# Fitting a nanobody to Immunity protein 51

How do you grip a strand that offers few side chains? This site on Immunity protein 51, from Microbacteriaceae, combines a glycine-rich strand with helices bearing greasy and acidic residues. A binder has to satisfy polar backbone groups while accommodating both kinds of neighbor.

Target sequence: MSERHEPATRRDFVVDGETFSLTIRADSFQFTWIKGPNPDYGFGGTLAGAGTEADRAAMLANLMTDQEATSQIRAFLKDIDPATGYLWD

Starting nanobody: EVQLVESGGGLVQPGGSLTLSCAASGFKFRIFQMAWYRQAPGKKRELVAYIFPGGNADYMDSVKGRFTISRDNAKNSVYLQMNSLRAEDTAVYYCAKTNGVSGEGGSSGYFYWGQGTLVTVSS

The two are predicted to dock like this:
């Protein structure tokens, strides 16, 4: 019997000299900062709520274009305190 | 502390329009996705519209073409323009923060709701 895990996709982005890995699973997403100043630091979210998982997954796929992902990464980086590598207070 | 305060609800006739507003505080608003959810009496809360920080938005099928979500990062606010309202749009509408940071150094949590604002569509 083969093992089945929930399908996930991964795309990598280089934005302003920084590399992020985007992982999408159904109706959730996670950007991981590759070799950033703090291990495993990044950001993510979900479209949780009523309705089917398939509907939410379709909406996420429609929303998370390469342009949108790049824009989110750039906004995240813009708010990083360069002394700590975390978002500004 | 994350706070989301919805306003703009009220009584309208079918075919009418309303604009809902959500004032946000306690987090870095401009980098997080925001959403509107609604809950009709006796029903589960359902996603209505979603907006990413870059402005990409999408909607549940039943409101596409009638509702528009937008955001103003300078005012830490999210809006829902509702046009061509129908009786089935009657619900309490909630603004939501649906993403956050991850990893060491913390998470501010992913999911927060406001108190809601009531929209009643009735002739």

All structures and outcomes here are computed rather than measured. Residues are numbered sequentially along each chain, and each mutant is compared with the running best.

## Arginine in place of Gly105

Gly105, in the binder's CDR3 loop, grazes target Tyr86. Does arginine improve binding?

No, predicted binding is about the same. Arginine rests against that tyrosine, but the contact may only repay the cost of ordering a flexible side chain.

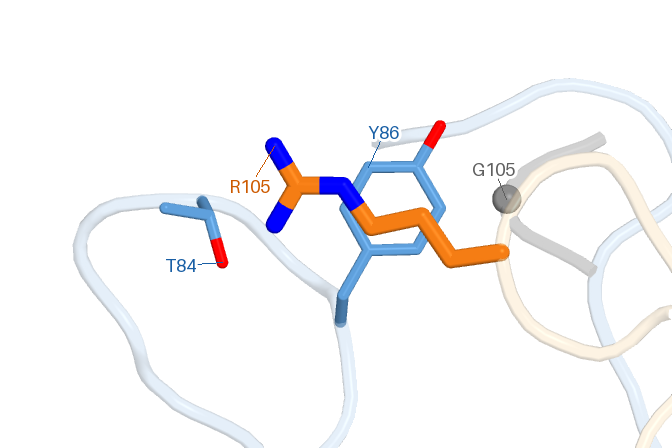
Gly105 (gray) becomes arginine (orange), with target Thr84 and Tyr86 in blue. These views use one predicted model apiece and draw its polar contacts as dashes; a bond that most other predictions lack is treated as absent in the text.

## Tryptophan in place of Phe111

Phe111 in CDR3 brushes target Ala48. How does tryptophan alter the interaction?

The modelled interaction is essentially unchanged. The larger ring lies against target Thr46 and Ala48, so extra contact alone does not guarantee a gain.

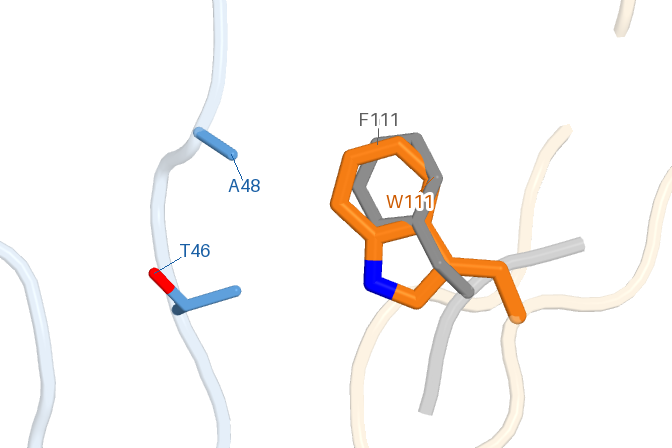
Tryptophan replaces Phe111 beside target Thr46 and Ala48.

## Threonine in place of Ser102

Ser102 in CDR3 hydrogen-bonds to target Gln30 and pairs backbones with target Gly42. Is it true that the threonine mutant and the running best bind about equally?

True, in the prediction. Threonine keeps both bonds, adds another to the Gly42 backbone and touches target Phe43. Retaining the hydroxyl probably makes the swap tolerable.

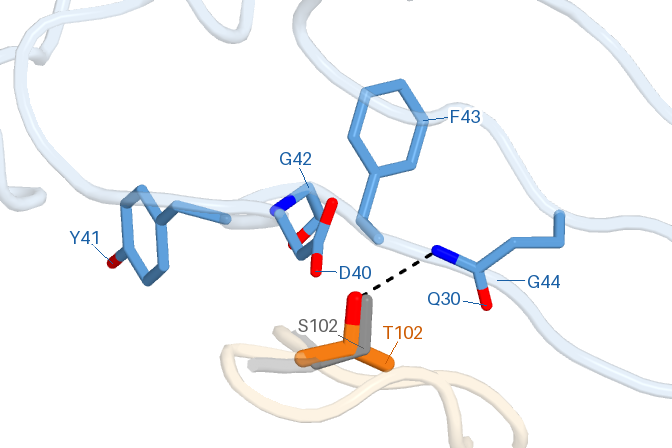
Threonine replaces Ser102 near target Gln30, Gly42 and Phe43.

## Tyrosine in place of Arg30

Arg30 in CDR1 forms a salt bridge with target Asp79. Would tyrosine hurt binding?

No, it is predicted to be essentially neutral. Tyrosine only skims target Ala75 and Asp79, suggesting that the lost salt bridge contributes little.

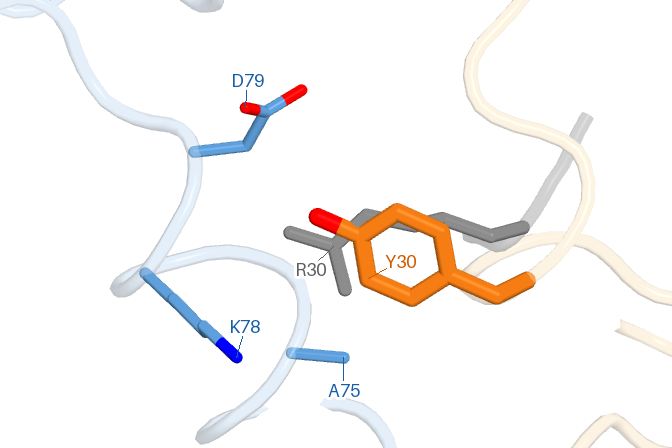
Tyrosine replaces Arg30 near target Ala75, Lys78 and Asp79.

## Leucine in place of Phe52

Phe52 in CDR2 nestles among target Phe29, Leu60, Leu63, Met64 and Glu68. Does the nanobody bind better with leucine?

No, predicted binding is worse, and the mutant cannot be placed reliably on the target. Leucine is greasy too, but probably fills this pocket less well than a flat ring.

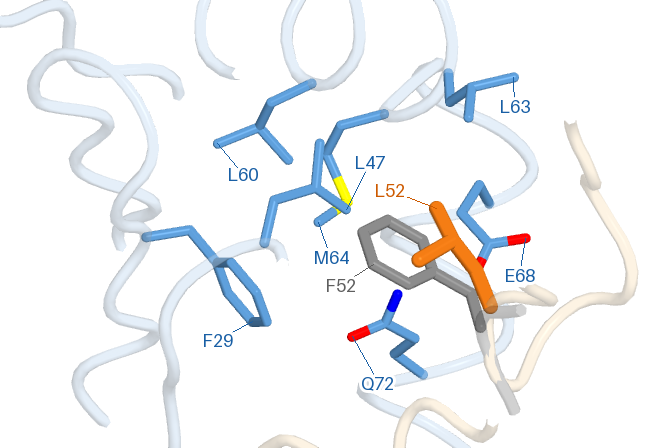
Leucine replaces Phe52 among target Phe29, Leu60, Leu63 and Met64.

## Phenylalanine in place of Tyr110

Tyr110 in CDR3 makes no consistent target contact. What does phenylalanine do to the interaction?

It leaves predicted binding about level. The ring settles against target Gly44 and Gly45, but neither this contact nor the missing hydroxyl seems to matter much.

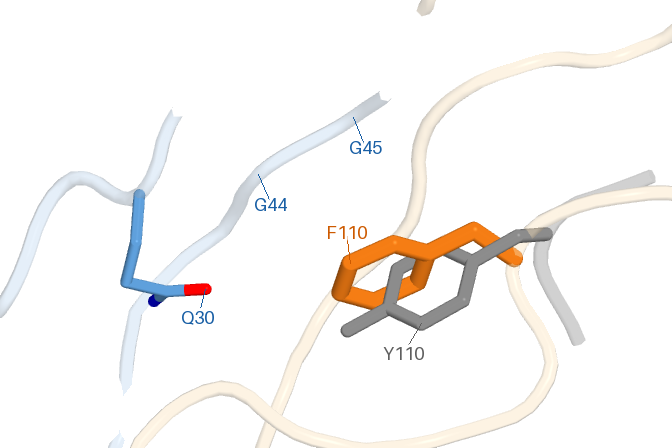
Phenylalanine replaces Tyr110 near target Gln30, Gly44 and Gly45.

## Lysine in place of Gly54

The backbone of Gly54 in CDR2 hydrogen-bonds to target Glu68. Does the lysine mutant match the running best?

No, it is predicted to bind worse, with no dependable binding geometry. A long side chain may crowd the target helix or disturb a turn that suits glycine.

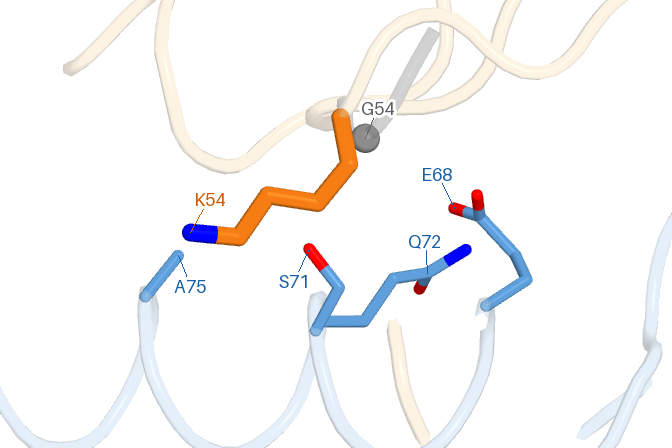
Lysine replaces Gly54, overlaid on the earlier design's pose, near target Glu68, Ser71 and Gln72.

## Leucine in place of Ser102

Binder Ser102 bonds to target Gln30 and Gly42. Would leucine here cost any binding?

Yes, predicted binding suffers, and the complex's arrangement becomes uncertain. Since threonine is tolerated, the likely problem is the lost hydroxyl, the extra bulk, or both.

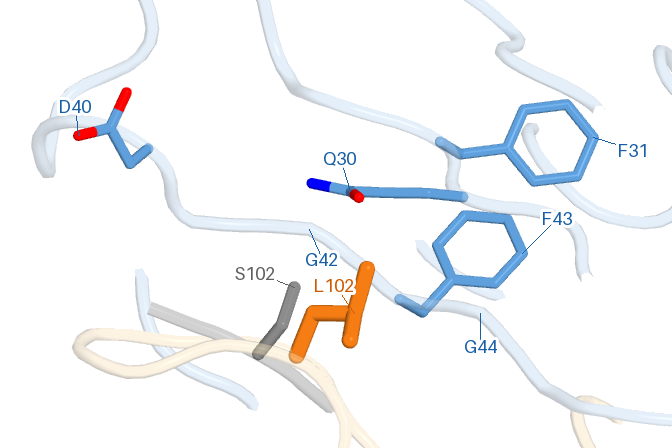
Leucine replaces Ser102 near target Gln30, Gly42 and Phe43.

## Tyrosine in place of Val101

Val101 in CDR3 sits against target Tyr41 and Leu87. Does tyrosine give a better binder?

No, it is expected to bind worse, and no convincing docked arrangement emerges. The ring may be too large for a space that accommodates valine.

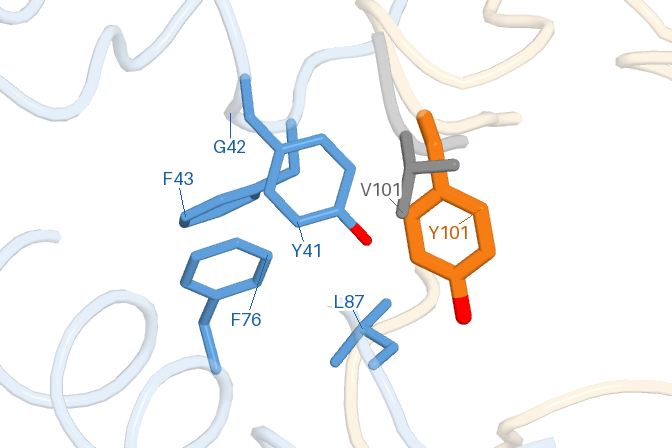
Tyrosine replaces Val101 near target Tyr41, Phe76 and Leu87.

## Aspartate in place of Gln33

Gln33 in CDR1 leans on target Phe29. How does aspartate change the interaction?

The predicted interaction is greatly enhanced, and this mutant replaces the starting design as the running best. Aspartate itself only grazes target Phe29 and Gln72. Elsewhere, binder Tyr37 gains a hydrogen bond to the backbone of target Leu47, while binder Leu47 and Tyr110 meet target Arg56 and Gly45, respectively. Binder Ile31 loses contact with target Phe76, and binder Asn56 its bond to target Leu63.

The shorter side chain may let the interface resettle, but these contacts do not clearly explain so large a gain.

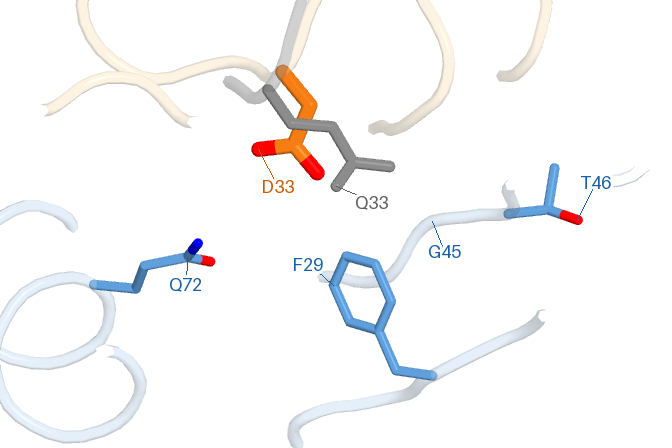
Aspartate replaces Gln33 near target Phe29, Thr46 and Gln72.

## Valine in place of Phe111

With Asp33 in place, binder Phe111 rests on target Thr46. True or false: valine binds about equally well?

False; the mutant is predicted to bind better, and valine is carried forward. It only brushes target Thr46 and Ala48. Binder Glu104 gains a hydrogen bond to target Tyr86 and binder Ser108 meets target Gly44, while binder Tyr110 leaves target Gly45. With tryptophan neutral earlier, the benefit may lie in how a small, branched residue shapes CDR3.

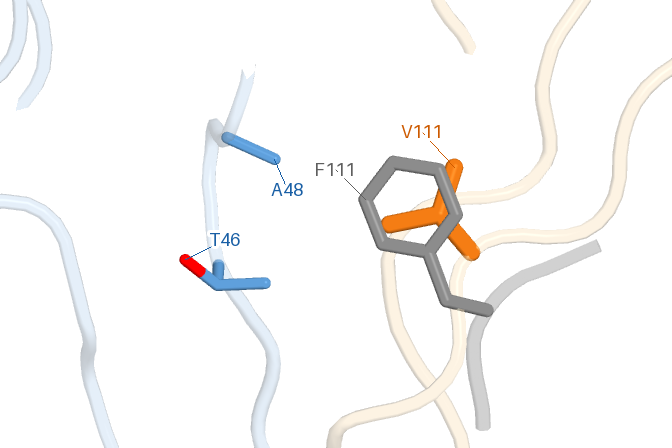
Valine replaces Phe111 beside target Thr46 and Ala48.

## Lysine in place of Gly54, in a new setting

In the running best, binder Gly54 now lacks a consistent target contact. Does lysine hurt here?

Yes, predicted binding drops. Lysine touches and hydrogen-bonds to target Ser71, and binder Glu46 reaches target Ala50. Losing in both settings suggests that the loop needs glycine's small size or backbone freedom.

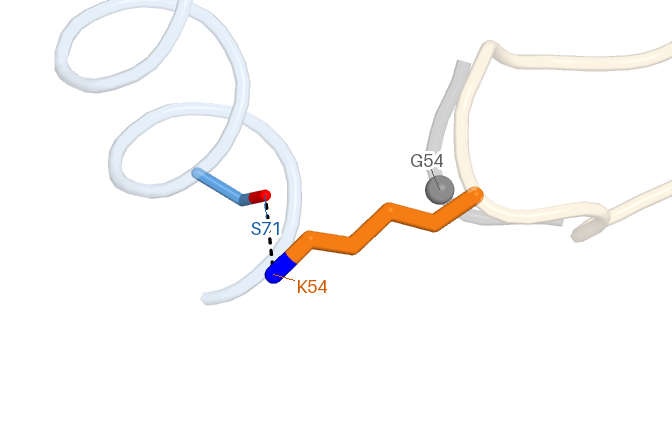
Lysine replaces Gly54 beside target Ser71.

## Tyrosine in place of Gly103

Gly103 in CDR3 lightly touches target Asp40. Is binding better with tyrosine?

No, it is computed to be worse. The ring meets target Tyr41 and Tyr86, binder Phe52 gains contact with target Phe29, and binder Gly105 pairs backbones with target Asp40. However, binder Ser102 loses hydrogen bonds to the backbone of target Gly42 and Phe43, and binder Glu104 its bond to target Tyr86. Accommodating the ring probably pulls the loop out of alignment.

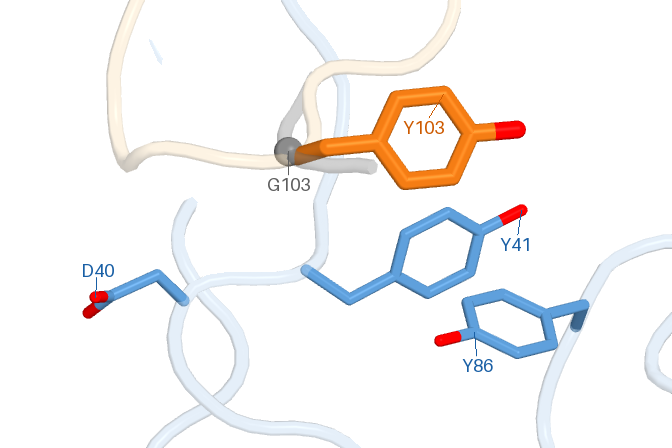
Tyrosine replaces Gly103 near target Asp40, Tyr41 and Tyr86.

## Tyrosine in place of Phe52

Binder Phe52 now contacts target Leu63, Met64 and Glu68. How does tyrosine's added hydroxyl affect the interaction?

The predicted interaction is sharply diminished, leaving no trustworthy placement. The largely greasy pocket may offer the hydroxyl neither room nor a partner. Together with leucine's result, this suggests a close fit to phenylalanine.

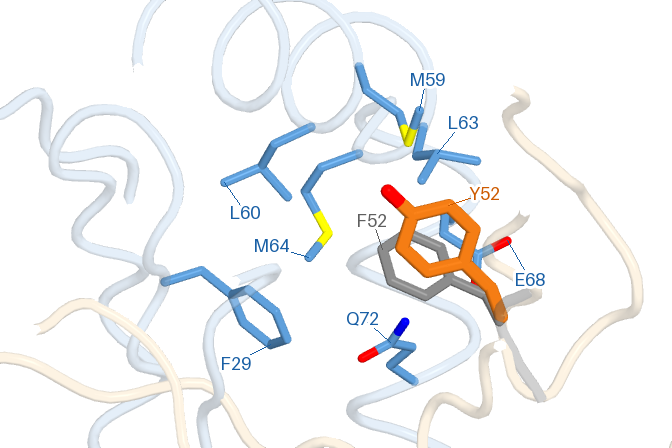
Tyrosine replaces Phe52, overlaid on the earlier design's pose, among target Phe29, Leu63, Met64 and Glu68.

## Glycine in place of Asn99

Asn99 in CDR3 skims target Phe29, Gly44 and Gly45. Do the glycine mutant and the running best bind about equally?

No, the mutant is predicted to bind better and becomes the running best. Glycine still grazes both target glycines, and binder Asp33 and Phe52 now press against target Phe29, although binder Glu104 loses its bond to target Tyr86. Removing the side chain plausibly lets its neighbors close in.

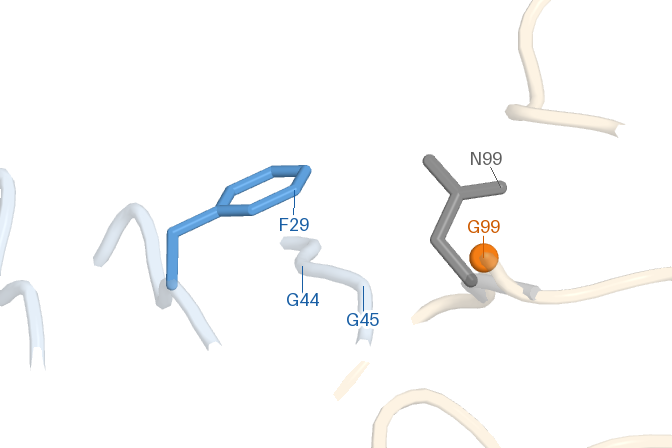
Glycine replaces Asn99 near target Phe29, Gly44 and Gly45.

## Threonine in place of Ser108

Ser108 in CDR3 hydrogen-bonds to target Gln30 and lies against target Gly44. Would threonine do any harm?

No, the predicted effect is essentially neutral, and serine stays. Threonine only brushes those residues, so serine's contacts appear dispensable.

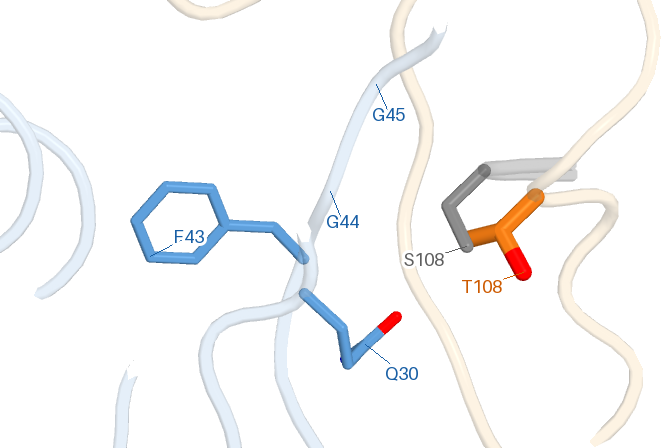
Threonine replaces Ser108 near target Gln30 and Gly44.

## What this target wants

The best design carries Asp33, Gly99 and Val111, and is predicted to bind far better than the start.

Final sequence: EVQLVESGGGLVQPGGSLTLSCAASGFKFRIFDMAWYRQAPGKKRELVAYIFPGGNADYMDSVKGRFTISRDNAKNSVYLQMNSLRAEDTAVYYCAKTGGVSGEGGSSGYVYWGQGTLVTVSS

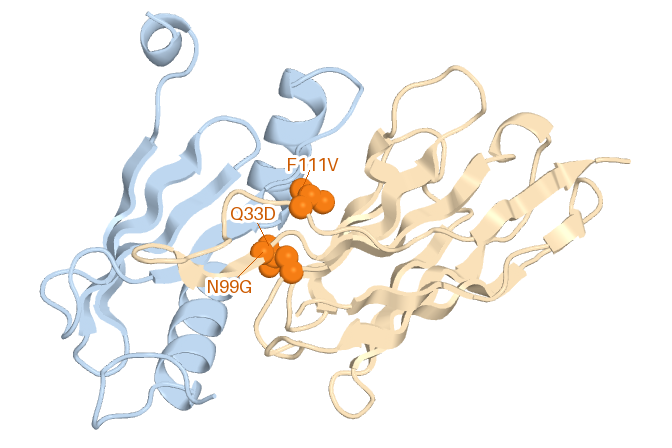
The final complex shows the target in pale blue and the binder in pale orange, with changed side chains as orange spheres.

The predictions favor a CDR3 that grips the strand through its backbone, with binder Thr98, Gly100 and Ser102 pairing with target Thr46, Gly44 and Gly42. Small residues suit this loop: glycine at 99 and 103, valine at 101 and 111, and serine or threonine at 102.

Against the helices, they favor phenylalanine at binder position 52 and glycine at 54, with aspartate at 33 beside target Phe29. Binder Leu47, Tyr50 and Asp58 also cover the patch around target Met59 and Leu63, though no mutant tests them.

The changes to avoid, by these predictions, are bulky residues at binder positions 101 to 103, lysine at 54, and leucine or tyrosine at 52.